A minibinder against an NlpC/P60 domain-containing protein from Rhodothermales

The site on this NlpC/P60 domain-containing protein posed a problem of mixed chemistry. Lysine and arginine side chains, flexible and positively charged, lay among leucines, serines and a tyrosine, largely on loops and a helical stretch. A binder had to accommodate charge, satisfy polar groups and cover nonpolar surface all at once. Every structure and binding outcome described here was predicted by computation, and none was measured.

Target sequence: MLHRRLFPAVLPAALLLLATGCGTTRPALDGIPAGTPPADVAALQAEVDRWLGTPHRLGGLDHRGVDCSGFVFRVYQAVYGLDLPRVTEAQVRVGAEVPPHALQPGDLVFFRLSRKSRHVGIYLHDGAFAHASSSRGVMISRLDEPYWQRRYWTARRLLPAAPAPLASDDPPPPTRRSGW

Starting binder, 74 residues: MIITVFSIEFKSGEEVEVTLKEAIEILKKYKAKELETIVQSVFDGEAWMPALDEEINGENKQSIIEKLEELLAQ

Backbone model:
């Protein structure tokens, strides 16, 4: 048996630990604030850039070949130190649901390709997302393309809060982790 | 334990799940303007994963057929 089963409580510790809020006794997971810190955005973009052009391979997890859930698994591990579930059907159930108008860098975006197959990517900015396309390898696509628009399912946020949107002259709030 | 199916969506919105050989037959039978997408779904014993997903149009339909014929020959 080569597969790893996800436990029913499959991500509670990893996600909860990473979602702890600064200055509270409780994790800030239920109060997801706006945005991702700028350092984390740059790190996300740099990691995605390293993967661009990687061919698709079912079950793949490296730069010789990767599948859609494997790509996001590796990017999240490298950039955020988070271990996502390995398969798309489990990935879609973690974190907090995000409406399309509130998408931010690092949010996972999910699609229904067929009755059986699901697809996942990582939102970047301005309607762009990175994903491992089965036909074209790791690439950047746009949510407003009719193909992706028709297949859009949901989005999930697992990352901690970005600086709060306050008065224009206020400095951004500190992040929980420096350099995130 | 590996199971493969192909899903073809028509412009009408109808979706059929078929074998590799049947997918080739459908692609040859229908004009590109009647077809929307083809998705190869693979079950590895735990989950279904997409292996091929393409929009079908007049420029790529023949190349998709050739890819599937290569898979059939393996």
């Amino acid at each position: 048996m080569l597969h790893r089963r996800l436990f029913p409580a499959v991500l509670p510790a990893a996600l909860l630990l990473l979602a702890t809020g600064c200055g509270t006794t409780r994790p800030a997971l239920d109060g997801i604030p706006a945005g991702t810190p700028p350092a984390d955005v740059a790190a996300l973009q740099a990691e995605v850039d390293r993967w661009l052009g990687t061919p698709h391979r079912l079950g793949g997890l490296d730069h010789r070949g990767v599948d859609c859930s494997g790509f996001v698994f590796r990017v999240y591990q490298a950039v955020y130190g988070l271990d996502l579930p390995r398969v798309t059907e489990a990935q879609v159930r973690v974190g907090a649901e995000v409406p399309p108008h509130a998408l931010q860098p690092g949010d996972l975006v999910f699609f229904r390709l067929s009755r059986k197959s699901r697809h996942v990517g990582i939102y970047l900015h301005d309607g762009a997302f990175a994903h491992a396309s089965s036909s074209r390898g790791v690439m950047i696509s746009r949510l407003d393309e009719p193909y992706w628009q028709r297949r859009y399912w949901t989005a999930r946020r697992l990352l901690p809060a970005a600086p709060a949107p306050l008065a224009s002259d206020d400095p951004p709030p500190p992040t929980r982790r420096s350099g995130w | 334990m590996i199971i493969t199916v192909f899903s073809i969506e028509f412009k009408s919105g109808e979706e059929v799940e078929v074998t590799l050989k049947e997918a080739i037959e459908i692609l040859k039978k229908y004009k590109a303007k009647e077809l929307e997408t083809i998705v190869q779904s693979v079950f590895d014993g735990e989950a279904w994963m997409p292996a091929l997903d393409e929009e079908i149009n007049g420029e790529n339909k023949q190349s998709i057929i050739e890819k599937l014929e290569e898979l059939l020959a393996q």

The starting design met the target mainly through four strands. Binder residues Val5, Glu15, Glu17, Val39, Ser41, Trp48 and Pro50 engaged the target loop from Leu113 to Ser117, while Glu9, Glu36, Thr37 and Glu55 faced helical residues Tyr147, Arg150 and Arg151. Each candidate carried one edit to the running best, initially this design, and was compared with it.

1. E17Y gave a much poorer predicted binder and was discarded. Binder Glu17, in strand 2, had lain against target Lys116 and formed a salt bridge with it. With tyrosine, the model could not place the binder reliably. A neutral ring can cover a lysine's carbon chain but cannot balance its charge, which may explain the loss.

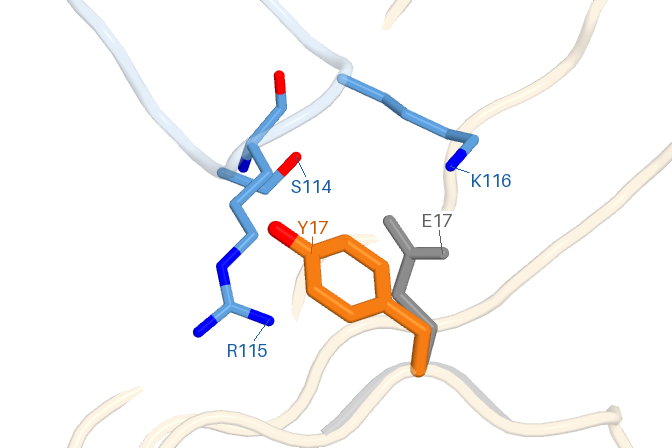
E17Y, overlaid on the earlier pose, with the old side chain in gray, the new one in orange and target Ser114, Arg115 and Lys116 in blue. Here and below, any dashes link polar atoms that lie close in one sampled model; the text goes by what most predictions agree on, which may be fewer bonds.

2. With E15H, the candidate underperformed badly in silico and was dropped. Glu15, also in strand 2, had contacted target Ser114 and Arg115, hydrogen-bonding to Arg115 through its own main chain and also bonding to that residue's backbone. The histidine variant had no dependable binding geometry. A largely neutral imidazole probably could not replace a carboxylate as an acceptor beside this basic loop.

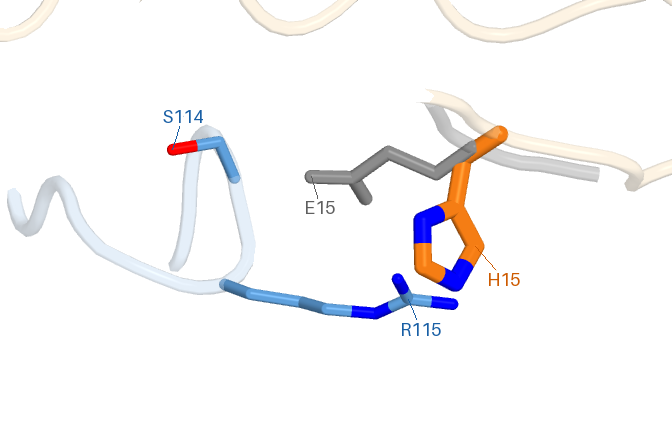
E15H, overlaid on the earlier pose, with target Ser114 and Arg115.

3. E17H was far less likely to bind, by the model, so Glu17 stayed. Its salt bridge to target Lys116 gave way to an uncertain complex. Histidine is smaller than tyrosine and can accept a hydrogen bond, but it too lacks a negative charge, the likely common cause.

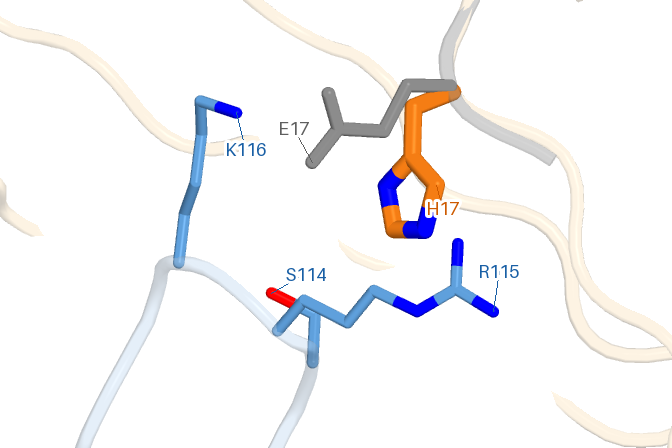
E17H, overlaid on the earlier pose, with target Ser114, Arg115 and Lys116.

4. V5W underperformed by a wide margin in silico and was not kept. Val5, in strand 1, had rested against target Lys116, as had binder Glu17 and Trp48. No trustworthy placement emerged with tryptophan. An additional indole may have crowded a lysine that was already well surrounded.

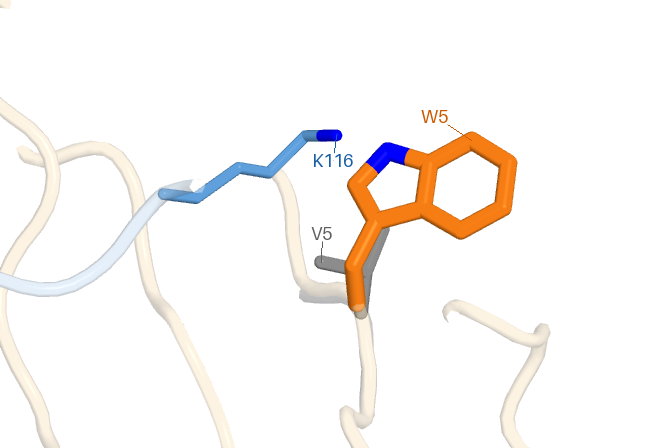
V5W with target Lys116.

5. E46Y left the design about as likely to bind, by the model, and the running best was unchanged. Neither glutamate nor tyrosine at this binder loop position made lasting contact with the target, so the exchange of charge for a ring apparently had little to act on.

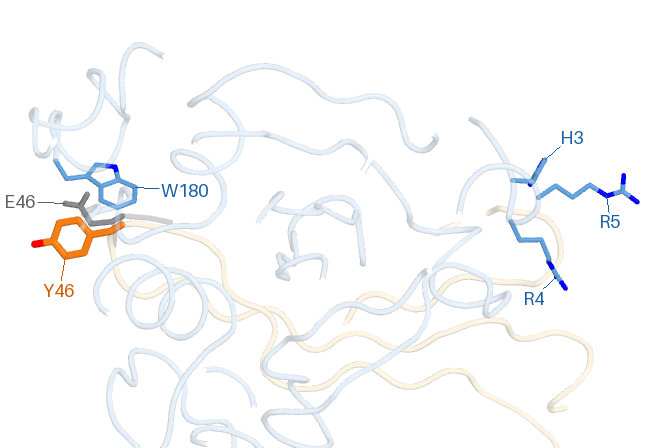
E46Y with target His3, Arg4, Arg5 and Trp180.

6. The W48Y candidate was a far poorer predicted binder and was set aside. Trp48, in strand 4, had lain against target Lys116, whereas tyrosine left the binder's position unresolved. Indole offers a broader face than phenol to a lysine's carbon chain and charged tip, and that extra coverage may have mattered.

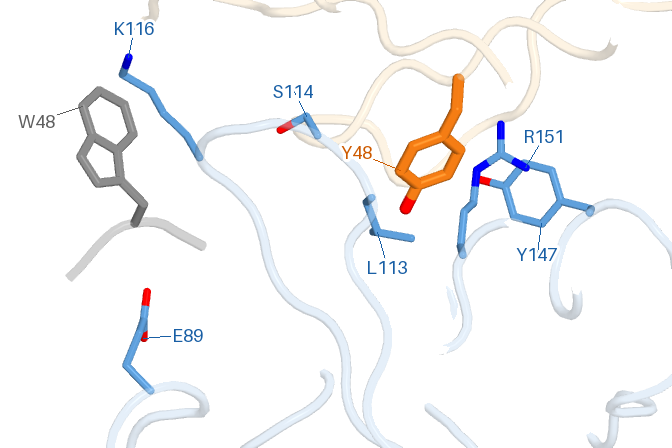
W48Y, overlaid on the earlier pose, with target residues including Leu113, Ser114 and Lys116.

7. T37S outperformed the starting design in silico and became the running best. In strand 3, Thr37 had leaned on target Tyr147; Ser37 instead hydrogen-bonded to target Arg151. Neighbouring binder Glu36 also gained a salt bridge to Arg151. Removing the methyl group plausibly freed the hydroxyl to reach the arginine, trading a small nonpolar contact for better polar pairing.

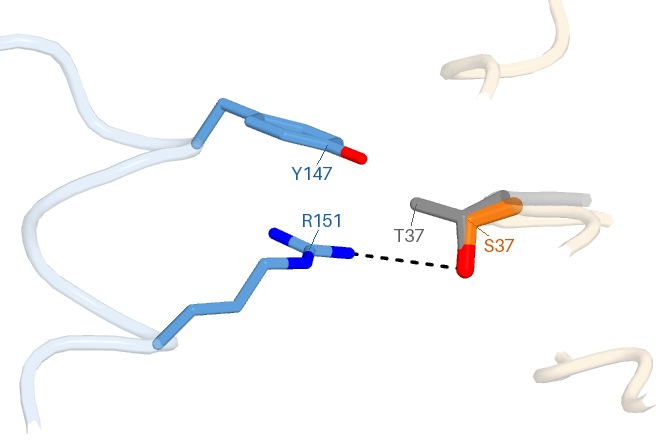
T37S with target Tyr147 and Arg151.

8. E15A made binding much less likely, by the model, and was rejected. Glu15's contacts with target Ser114 and Arg115 were replaced by no well-defined interface. Alanine retains the main-chain groups and adds no bulk, so this result, together with E15H, pointed to a need for the glutamate side chain itself.

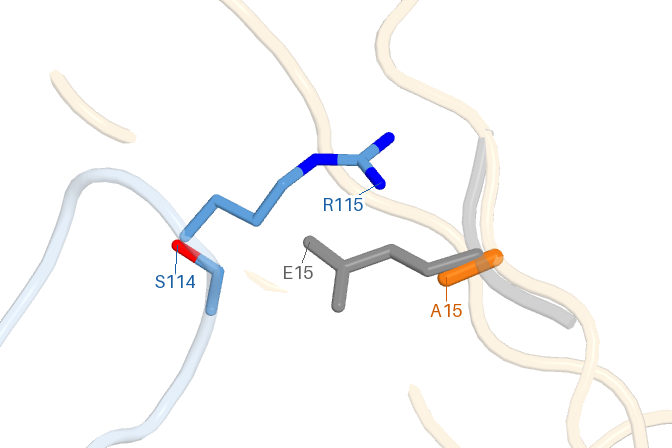
E15A, overlaid on the earlier pose, with target Ser114 and Arg115.

9. For E17M, the outcome was a much poorer predicted binder, and the edit was abandoned. Methionine approximates glutamate's reach and flexibility but cannot form its salt bridge to target Lys116, and the model settled on no credible complex. Tyrosine, histidine and methionine differ in shape, leaving the missing charge as the simplest shared explanation.

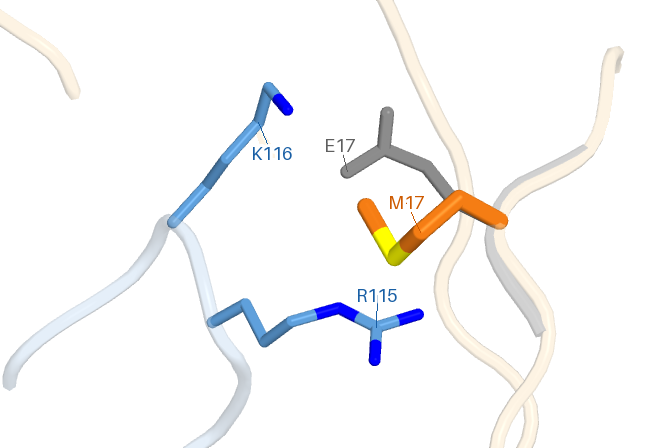
E17M, overlaid on the earlier pose, with target Arg115 and Lys116.

10. E36F produced a better predicted binder and was carried forward with T37S. Glu36, in strand 3, had formed salt bridges with target Arg150 and Arg151. Phe36 gave these up but lay against both arginines and target Tyr147. Elsewhere, the backbone of binder Phe10 gained a hydrogen bond to Arg150, and binder Ser41 gained one to target Ser114. An aromatic face suits flat guanidinium groups and other rings, and with binder Glu9 still pairing with the arginines, the charge at position 36 was probably expendable.

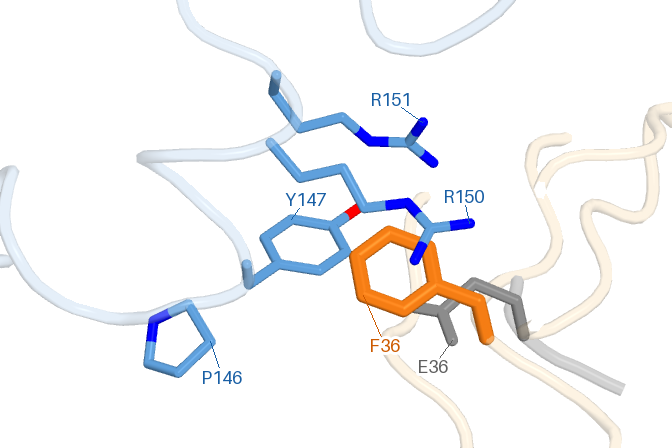
E36F with target Pro146, Tyr147, Arg150 and Arg151.

11. F36L fell far short of the running best in silico, and Phe36 was retained. Leucine kept contact with target Arg150 but not with Tyr147 or Arg151. The main-chain hydrogen bonds from binder Phe10 to Arg150 and from Glu15 to target Arg115 also disappeared. Hydrophobicity alone seemed insufficient without the ring's breadth.

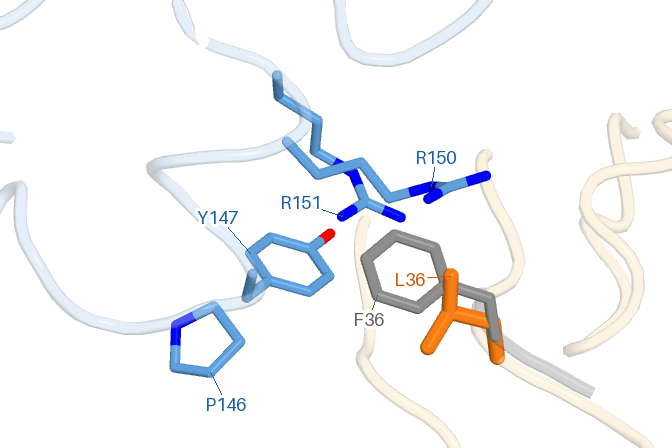
F36L with target Pro146, Tyr147, Arg150 and Arg151.

12. E9R was a far poorer predicted binder and went no further. Glu9, in strand 1, had made salt bridges with target Arg150 and Arg151; the arginine variant could not be positioned with any certainty. Reversing the charge presumably turned attraction into repulsion and left these arginines without an acidic partner.

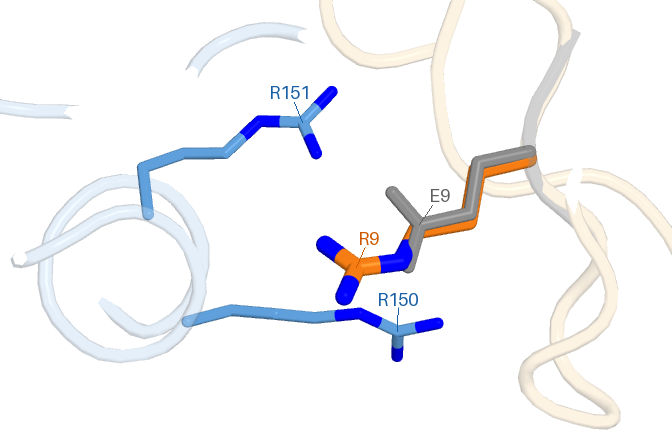
E9R, overlaid on the earlier pose, with target Arg150 and Arg151.

13. With F36M, binding was much less likely, by the model, and the running best stood. Of the target residues that Phe36 had covered, methionine reached only Arg150. That arginine also lost its salt bridge with binder Glu9 and its hydrogen bond with the Phe10 backbone. A flexible chain may have held it in place less well than a rigid ring.

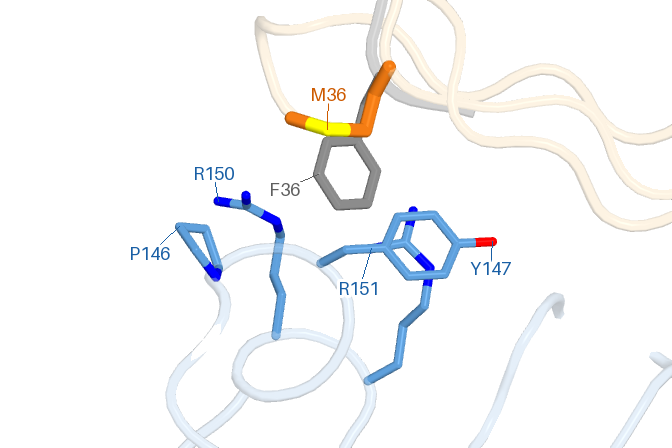
F36M with target Pro146, Tyr147, Arg150 and Arg151.

14. F36N underperformed heavily in silico and was not adopted. Where Phe36 had spanned target Tyr147, Arg150 and Arg151, asparagine only grazed Arg150. Binder Phe10 and Glu15 lost their main-chain hydrogen bonds to Arg150 and Arg115, respectively, and Ser41 lost its bond to target Ser114. As with leucine and methionine, losing the ring appeared to loosen the interface beyond the edited position.

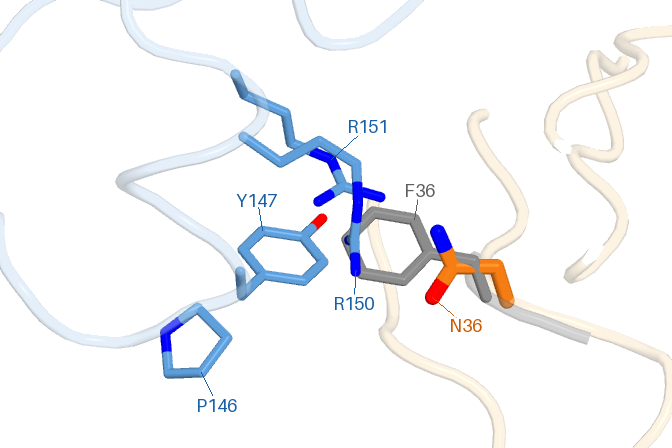
F36N with target Pro146, Tyr147, Arg150 and Arg151.

15. G13W was more likely to bind, by the model, and joined T37S/E36F in the running best. Gly13, in strand 2, had scarcely reached target Arg150. Trp13 lay against it, and the backbone of binder Lys11 gained a hydrogen bond to the same residue. The indole probably supplied a cation–π partner that steadied the arginine beside the binder's main chain.

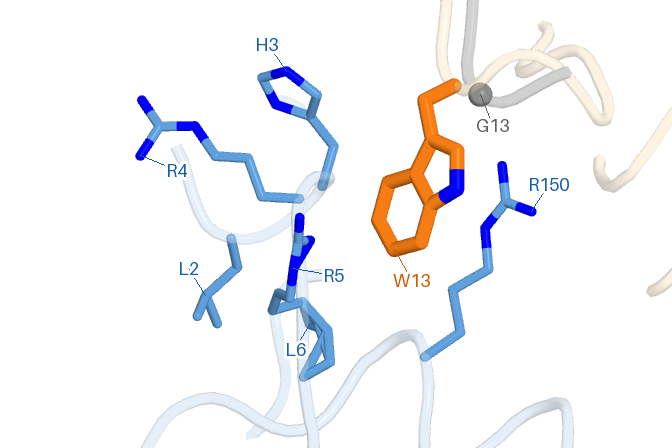
G13W with target Arg150 and Leu2 through Leu6.

16. I38V yielded a much poorer predicted binder and was discarded. Ile38, in strand 3, had made no persistent target contact, yet shortening it left the complex ill-defined. The contacts did not explain this. One possibility was that isoleucine supported the binder's own fold between interface residues Ser37 and Val39.

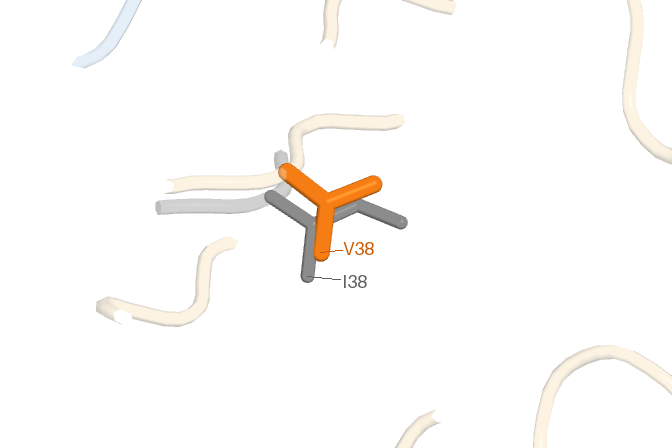
I38V, overlaid on the earlier pose, with no target residue near enough to be drawn.

17. P50T greatly underperformed in silico, so proline remained. Pro50, in strand 4, had nestled against target Leu113 and Ser117, whereas the threonine variant had no reliable placement. Proline combines a compact nonpolar ring with a constrained backbone, and the loss of either could have been responsible.

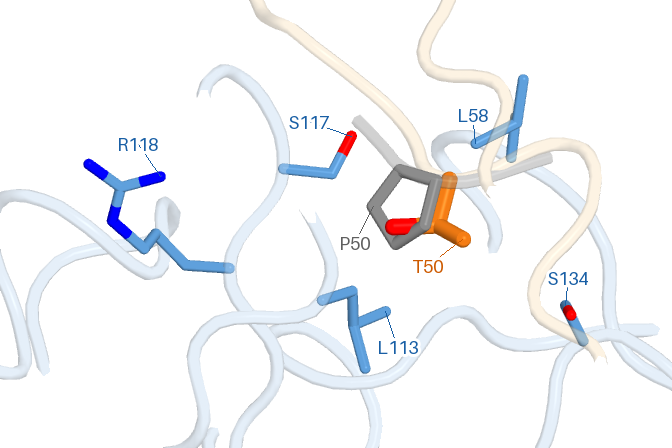
P50T, overlaid on the earlier pose, with target residues including Leu113 and Ser117.

The best design overall was G13W/E36F/T37S, a far better predicted binder than the start, with a confidently modelled interface.

Final sequence: MIITVFSIEFKSWEEVEVTLKEAIEILKKYKAKELFSIVQSVFDGEAWMPALDEEINGENKQSIIEKLEELLAQ

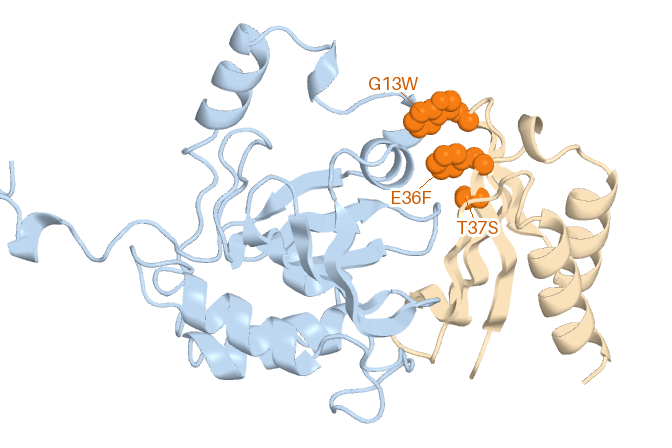
The final complex, with the target in pale blue, the binder in pale orange and side chains differing from the start as orange spheres.

At the target's helical patch, the predictions favored a combination of charge and aromatic surface. Binder Glu9 paired with Arg150 and Arg151, Phe36 covered both along with Tyr147, Trp13 lay against Arg150, and a small hydroxyl at Ser37 bonded to Arg151. The main chain of binder Phe10 and Lys11 further held Arg150. At the target's basic loop, they favored glutamate at binder position 15 for the Arg115 backbone and at position 17 for Lys116, with compact Val5 and broad Trp48 also against that lysine. Pro50 was preferred beside target Leu113 and Ser117. Binder Val39, Ser41, Val42, Met49, Ala51 and Asp53 to Glu55 completed the modelled interface but were not varied.

The predictions argued against neutral replacements for Glu15 or Glu17, a positive charge at position 9, bulk at position 5, a smaller ring at position 48, and leucine, methionine or asparagine in place of Phe36. They also favored keeping Pro50 and Ile38, although the latter made no lasting contact with the target. Overall, they favored preserving an acidic partner for Lys116 and for the Arg150–Arg151 pair, then setting aromatic faces against those arginines.